# Side-chain changes in a minibinder against ribosomal RNA small subunit methyltransferase E

A site built largely from β-strands poses a mixed chemical problem: a partner must meet exposed backbone groups with hydrogen bonds, cover nonpolar side chains and accommodate the charges between them. Here such a site, on ribosomal RNA small subunit methyltransferase E from the Parcubacteria group, was paired with a 70-residue minibinder. All structures were computed, and every effect reflects a model's assessment of the interface rather than a measurement.

Target: MVRVLRLKTGERIVLGDGAGYDAEGAITSFGKNEIEVVLEKKRKNECEPSRRVILYVAVLKRENFEYAAMKATEAGVAEIRPLVTARTVKTGLNLERLRKIVKEAAEQSGRGVIPGVSEPRPFAEAVQDAKKHSASLFFSTEARAKDISVEPCAADATVGVFIGPEGGWTREEEEEASRAGFVLSSLGSLTLRAETAALVSVYLAVHGKV

Starting binder: MSDDFPGEPRSADDLEAYFSSPAPGDLPPRRFRLVDPTIRDVSPRGDGATLDVVLDDGRVRRFVLRRLRR

In silico complex, binder last:
């Protein structure tokens, strides 16, 4: 399929590196096999969210996981880290396809940084990794889960967000998260599908002081 | 936009280095010549694209290209 490029020589542009910086400039020529650009103002991309959120989400049915990844990207997630949990049924992911979905969602949303998608990791490894963050929210439907509350101490605060598989977390997993100092958290009294919970929890962690 | 800028146009590898520099702000204008780029429209409005360039080591580096709004 042929696509029409609407940018012209001399038109002012922004070129982004996908890692949080933009540069202003212009396209100075279009050649058959080359282009020239002039760049003059490199600035931090102000469209990036102020809080860095890492989504740890159990591998779901393909369509649901793809939806979660796409919408978490739109909500401002920094990284997506798939989990293999005790109750995870589906274990395979097409990482190439997921990274394409995430990249396209980030570009359409005007994000200056394209979120990363890692290979699936066992839950216990993810817990150890997440201990390094400023906080981690562990979303559970258990009665002792608390409404979310995140009070970042610095502009660079990193927050982990844990979303379980369709079948939920085991008691052992919840106990491991609690021992790691994660906050057992709730998204209210309604039952949300895992992919919906991923979207809502990321949005609240990125933007809220709920 | 003039060929009067000091020095020759920089390569794709220099473009990657330009963004890797920790010096944000108003920098002197810098000219880059990108050979055989892959450009794709990614905006429904036709005002944004990705720009893929091949680095000297064979890696493909993707940049986001969009119109500057005034």
């Amino acid at each position: 399929m042929v696509r029409v490029l609407r940018l012209k020589t001399g038109e002012r542009i922004v070129l982004g590196d996908g890692a949080g910086y933009d540069a202003e400039g212009a396209i100075t020529s279009f050649g058959k096999n080359e282009i020239e650009v002039v760049l003059e103002k490199k600035r931090k991309n102000e469209c990036e969210p102020s809080r860095r959120v890492i989504l740890y989400v159990a591998v779901l049915k393909r369509e649901n996981f793809e939806y979660a990844a796409m919408k978490a990207t739109e909500a401002g997630v920094a990284e997506i880290r798939p989990l293999v949990t005790a109750r995870t049924v589906k274990t395979g992911l097409n990482l190439e396809r997921l990274r394409k979905i995430v990249k396209e969602a980030a570009e359409q949303s005007g994000r200056g940084v394209i979120p990363g998608v890692s290979e699936p990791r066992p839950f216990a490894e993810a817990v150890q990794d997440a201990k390094k963050h400023s906080a981690s929210l562990f979303f559970s439907t258990e009665a002792r889960a608390k409404d979310i509350s995140v009070e970042p101490c610095a502009a660079d605060a990193t927050v982990g967000v844990f979303i379980g598989p369709e079948g939920g977390w085991t008691r052992e997993e919840e106990e491991e998260a609690s021992r790691a100092g994660f906050v057992l958290s709730s998204l209210g009294s309604l039952t949300l599908r895992a992919e919906t919970a991923a979207l809502v929890s990321v949005y609240l962690a990125v933007h809220g002081k709920v | 936009m003039s060929d009067d800028f000091p020095g020759e146009p920089r390569s794709a590898d220099d473009l990657e280095a330009y963004f890797s520099s920790p010096a944000p702000g108003d920098l002197p204008p810098r000219r880059f010549r990108l050979v055989d780029p892959t450009i794709r429209d990614v905006s429904p409005r036709g005002d944004g694209a990705t720009l893929d360039v091949v680095l000297d080591d064979g890696r493909v580096r993707r940049f986001v290209l969009r119109r500057l709004r005034r």

Each design was built on and compared with the reference, meaning the best design up to that point. Residues belong to the binder unless assigned to the target.

## The helix, loops and neighbouring strands

Y18W enlarged a helix residue that lay against target L39 and K42. Predicted affinity was essentially unchanged. Tryptophan kept both contacts and reached target A23, but the extra surface apparently added little.

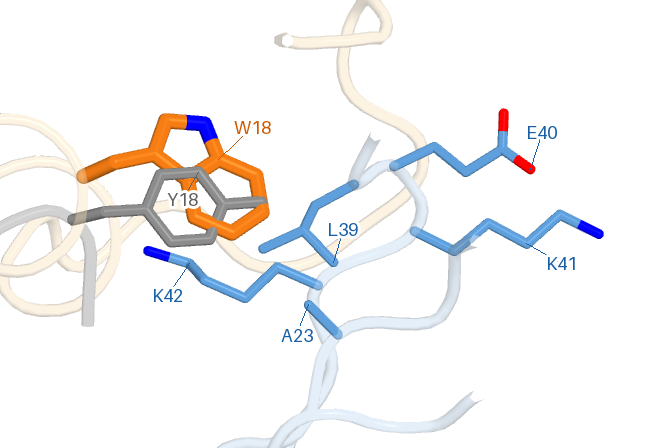
Y18W beside target A23, L39 and K42, with the old side chain gray, the new one orange and target residues blue. In every panel, a dashed line is a polar contact in that particular model; the text counts only contacts that most of the models share.

A23P altered a loop residue that only grazed target K42. Predicted affinity held steady. Proline stayed equally peripheral, suggesting that the loop tolerated stiffening without profiting from it.

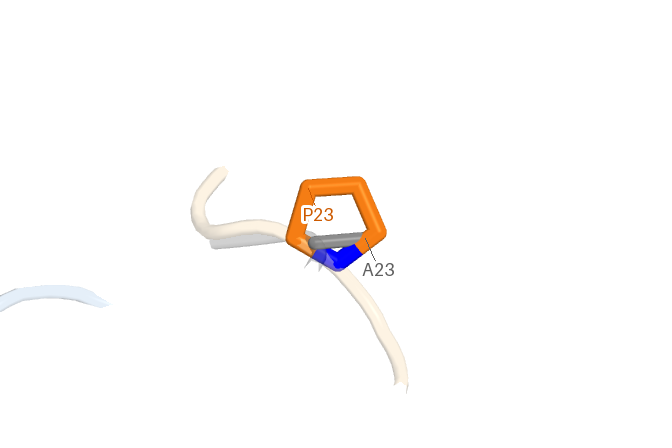
A23P, with no target residue near enough to draw.

F19W/L65W replaced a helix ring nestled among target L15, D17, Y21, D22, A23 and L39, and a strand 4 leucine touching target L7, I13 and L15. Predicted affinity fell. W19 hydrogen-bonded to target D17 but left target L39, while W65 exchanged target L15 for L5. Either indole may have been too bulky to preserve the original fit.

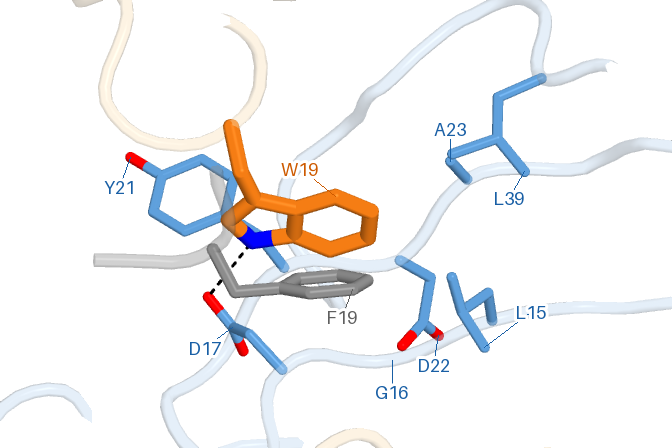
F19W among target L15, D17, Y21, A23 and L39.

D41Q removed a loop charge at the fringe of target R3, V4 and L5. There was no appreciable shift in predicted affinity. Glutamine settled against target V4 while L65 lost target L7, possibly an even trade.

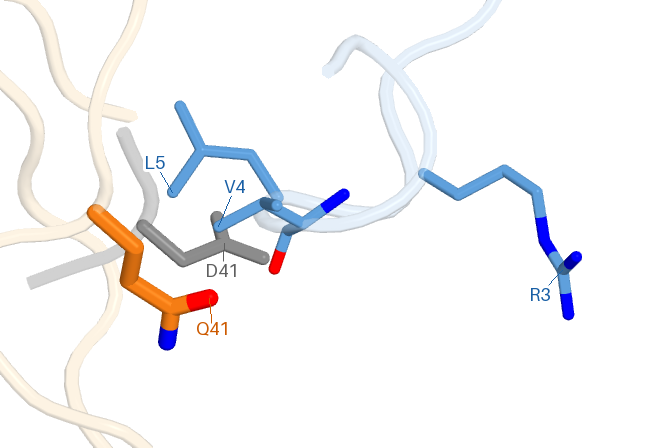
D41Q near target R3, V4 and L5.

F19R/L51E/R62N/R70N changed the nestled helix ring, a strand 3 leucine skimming target L15 and I35, a strand 4 arginine beside target K103, and a terminal residue with no steady partner. Predicted affinity fell sharply, and the binder could not be placed reliably. Charges introduced near nonpolar surface at positions 19 and 51 were plausible causes, although neither was isolated.

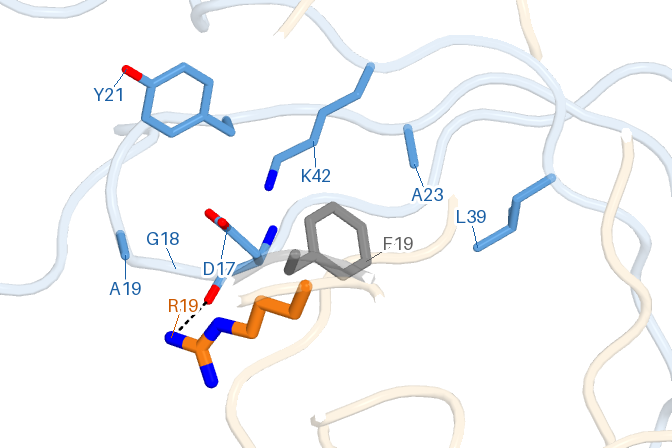
F19R with target D17, Y21, A23, L39 and K42.

Y18R/F19R/F63I/V64E replaced both helix rings over target L39, along with F63, which touched target L15 and D17, and V64, whose backbone bonded to target G16. A large fall in predicted affinity followed, with no dependable binding geometry. Removing so much aromatic surface probably left the target's hydrophobic patch poorly covered.

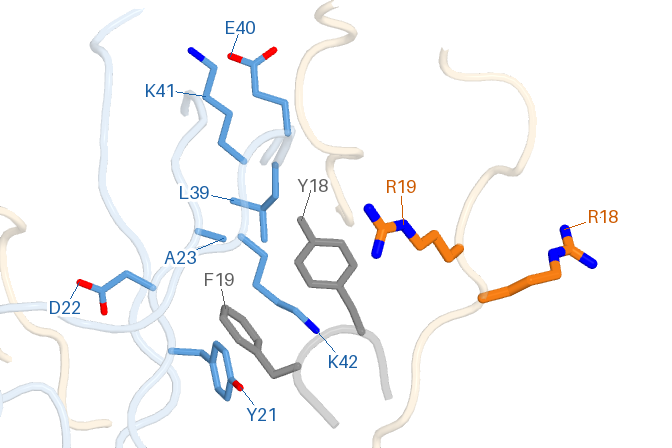
F19R and Y18R, laid onto the earlier design's pose, near target Y21, A23, L39 and K42.

## Strand 3 and the flanking contacts

The starting binder was still the reference for A49L/L68V. A49 touched target L5, and L68, just beyond strand 4, contacted target R12, I13, V14 and E24. Predicted affinity stayed level. L49 only brushed target V4 and L7, while V68 gave up target V14 and E24 but kept its backbone bond to target R12. The lost contacts seemed dispensable in this combination.

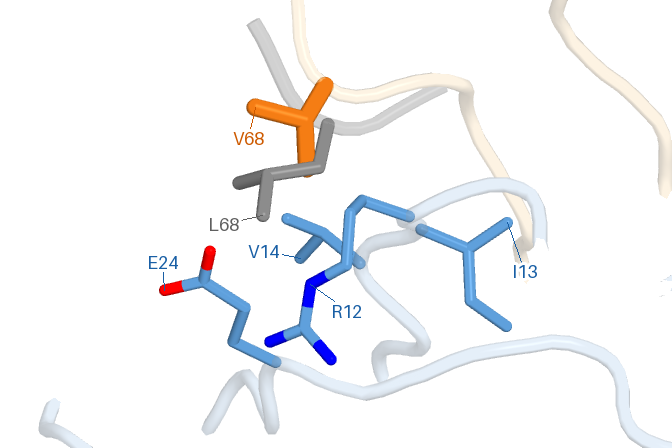
L68V beside target R12, I13, V14 and E24, with the old binder laid onto the new pose.

G48T added a side chain at a strand 3 position that had no consistent target contact. Predicted affinity rose, and this design became the reference. Threonine itself scarcely reached target L5, but V42 now rested on that leucine and G46 formed a backbone hydrogen bond with target R6. Because β-branched residues favor extended conformations, threonine may have organized the strand and positioned its neighbours.

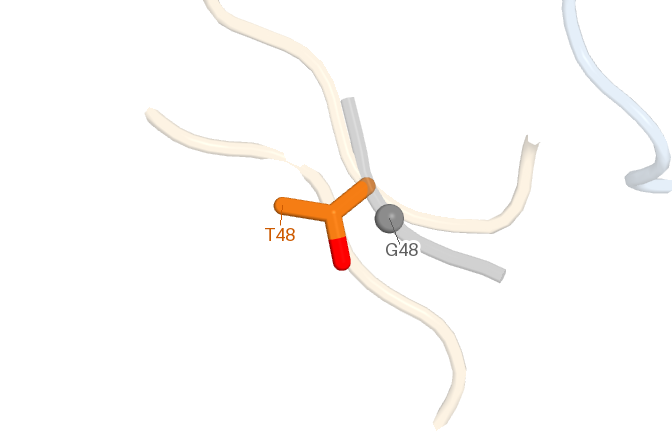
G48T, with no target residue within drawing distance.

## The helix and the surrounding loops

Y18W/R45M combined a change to the tyrosine now touching target A23, L39 and K42 with one to a loop arginine at the edge of target R6. The pair raised predicted affinity and was carried forward. Both positions kept their partners, while L27, P44 and R61 gained contacts with target K42, R3 and D17, respectively. Y18W alone had been neutral, so removing a positive charge near target R6 may have helped, but R45M was never tested separately.

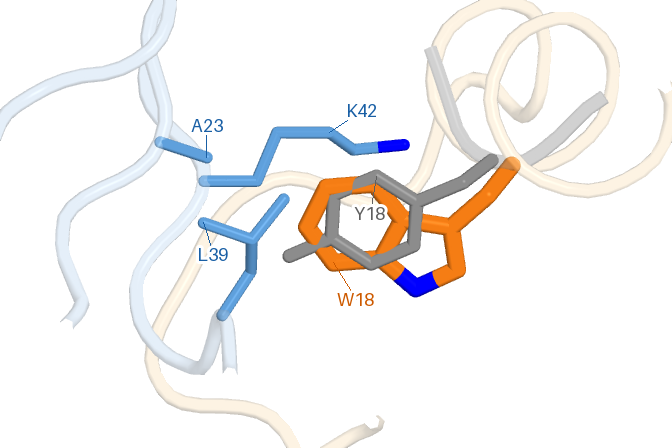
Y18W against target A23, L39 and K42, with the old binder laid onto the new pose.

F19M/I39V exchanged the ring spanning target L15, Y21 and their neighbours for a flexible chain, and shortened a strand 2 residue touching target L5. Predicted affinity declined. Methionine retained most of the ring's partners but not target K42, and valine had no stable contact. Poorer nonpolar coverage at either position could have been responsible.

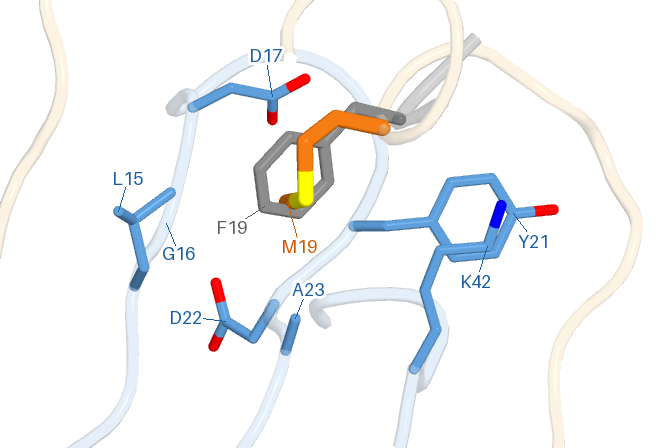
F19M among target L15, D17, Y21, A23 and K42, with the old binder laid onto the new pose.

S21K changed a loop residue whose backbone hydrogen-bonded to target K42. It lowered predicted affinity. The bond survived, but L27, P37 and V42 lost contacts with target K42, I35 and R3, respectively. Repulsion between the lysines may have shifted the binder.

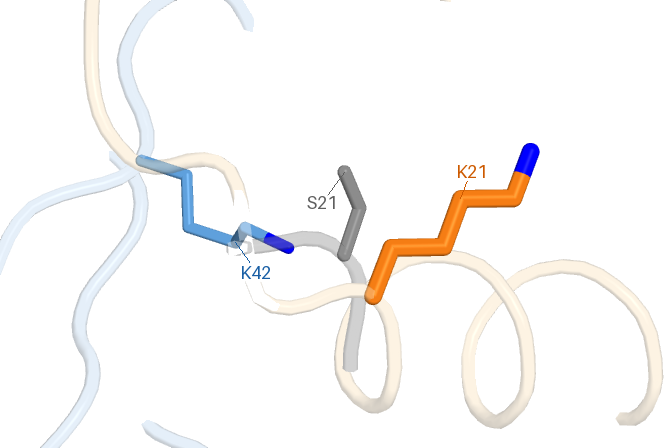
S21K next to target K42.

## Strands 1 and 4 and the adjoining loops

In strand 1, R31T/F32V replaced an arginine that formed a salt bridge with target E36 and leaned on target V38, and a phenylalanine covering target L39. Predicted affinity fell. T31 touched target E36 without the charge pairing, and V32 kept only its backbone bond to target V37. Strand pairing alone apparently could not make up for the side-chain interactions.

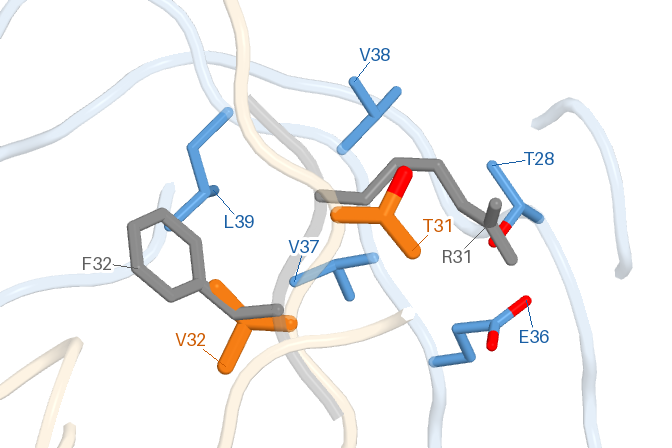
R31T and F32V opposite target E36, V37, V38 and L39.

R62W removed a strand 4 positive charge lying close to target K103. Predicted affinity dropped steeply. Tryptophan met target G18 and I114, and contacts appeared along strand 1, but P44 left target R3 and G46 lost its bond to target R6. Accommodating the large ring may have displaced that loop, outweighing any relief of repulsion.

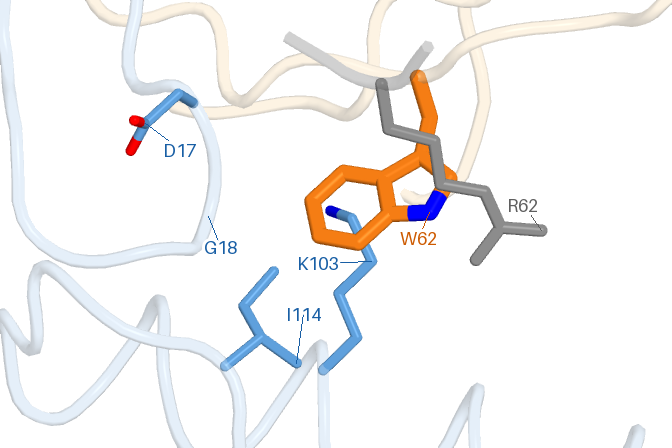
R62W with target D17, G18, K103 and I114.

F5Y/R30M/L65Y/L68A involved F5 on target V38, R30 backbone-bonded to target L39, L65 among target L7, I13 and L15, and L68 across target R12 to V14 and E24. The result was far lower predicted affinity. M30 kept its bond, but Y5 disengaged, Y65 lost target L15, and A68 lost target V14 and E24. Since L68V had shed the same contacts without evident cost, and W65 had also lost target L15, a poorly fitting ring at position 65 was one plausible contributor.

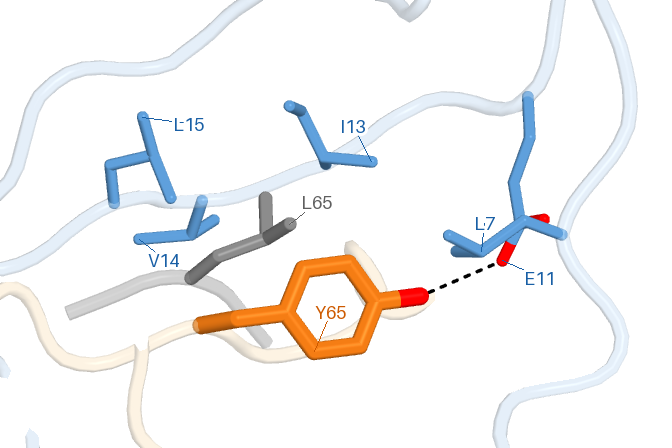
L65Y near target L7, E11, I13 and L15.

P24V/R30V/L34M/L65I changed a loop proline on target R43, strand 1 residues backbone-bonded to target L39 and I35, and the leucine among target L7, I13 and L15. Predicted affinity rose, making this the new reference. V24 lay against target Y21 and K42, V30 preserved its bond, and M34 added packing with target I35 and V37. I65 kept the leucine's partners and also reached target I27. Broader nonpolar coverage probably helped, though no single change could be credited.

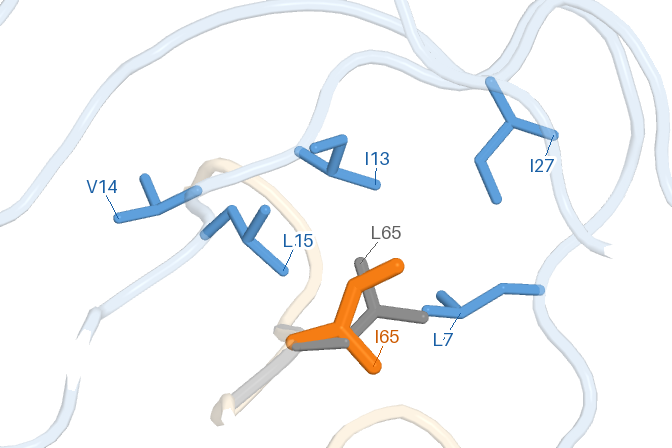
L65I among target L7, I13, L15 and I27, with the old binder laid onto the new pose.

D36N/G46Q altered loop residues whose backbones bonded to target N33 and R6, respectively. Predicted affinity went down. N36 kept its bond, whereas Q46 lost its own and touched target Q108; V42 and P44 also stopped packing against target R3. Glycine may have permitted a loop shape that glutamine disfavored.

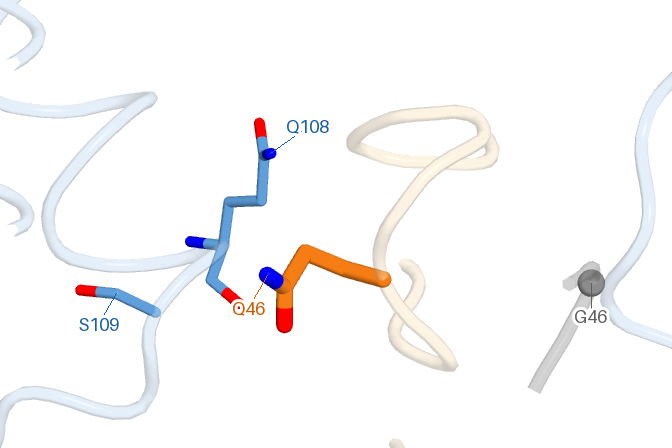
G46Q near target Q108 and S109, with the old binder laid onto the new pose.

## The whole interface

The best design overall carried Y18W/P24V/R30V/L34M/R45M/G48T/L65I. Its predicted affinity was far above that of the starting binder, and its interface was modelled with confidence.

Final binder: MSDDFPGEPRSADDLEAWFSSPAVGDLPPVRFRMVDPTIRDVSPMGDTATLDVVLDDGRVRRFVIRRLRR

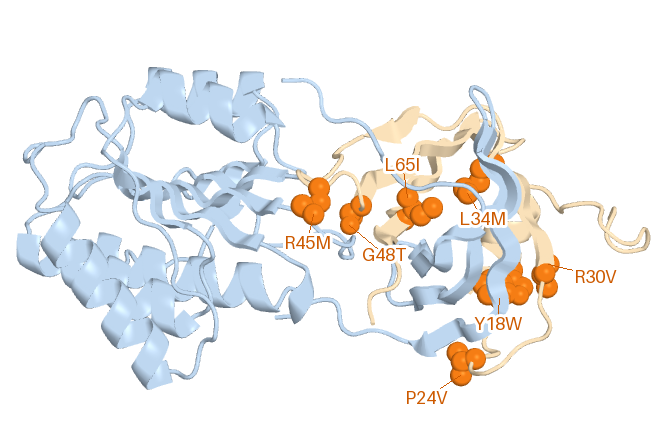
The final complex, with the target pale blue, the binder pale orange and side chains differing from the start as orange spheres.

The predictions favored a binder that paired backbones along two target segments: strand 1 with target I35 to L39, and strand 4 and L68 with target R12 to G16. Hydrophobic side chains covered the adjoining surface, with tyrosine or tryptophan at 18, phenylalanine at 19, 32 and 63, methionine at 34, and isoleucine or leucine at 65. Arginines at 31, 33, 66 and 67 met the target's acidic residues. Near target L5 and R6, the preferred arrangement had threonine at 48 and glycine at 46.

The predictions disfavored lysine at 21 and, strongly, tryptophan at 62. Less certainly, because these changes came in groups, they also argued against replacing F19, adding charge over the hydrophobic patch, shortening R31 and F32, or placing an aromatic ring at 65.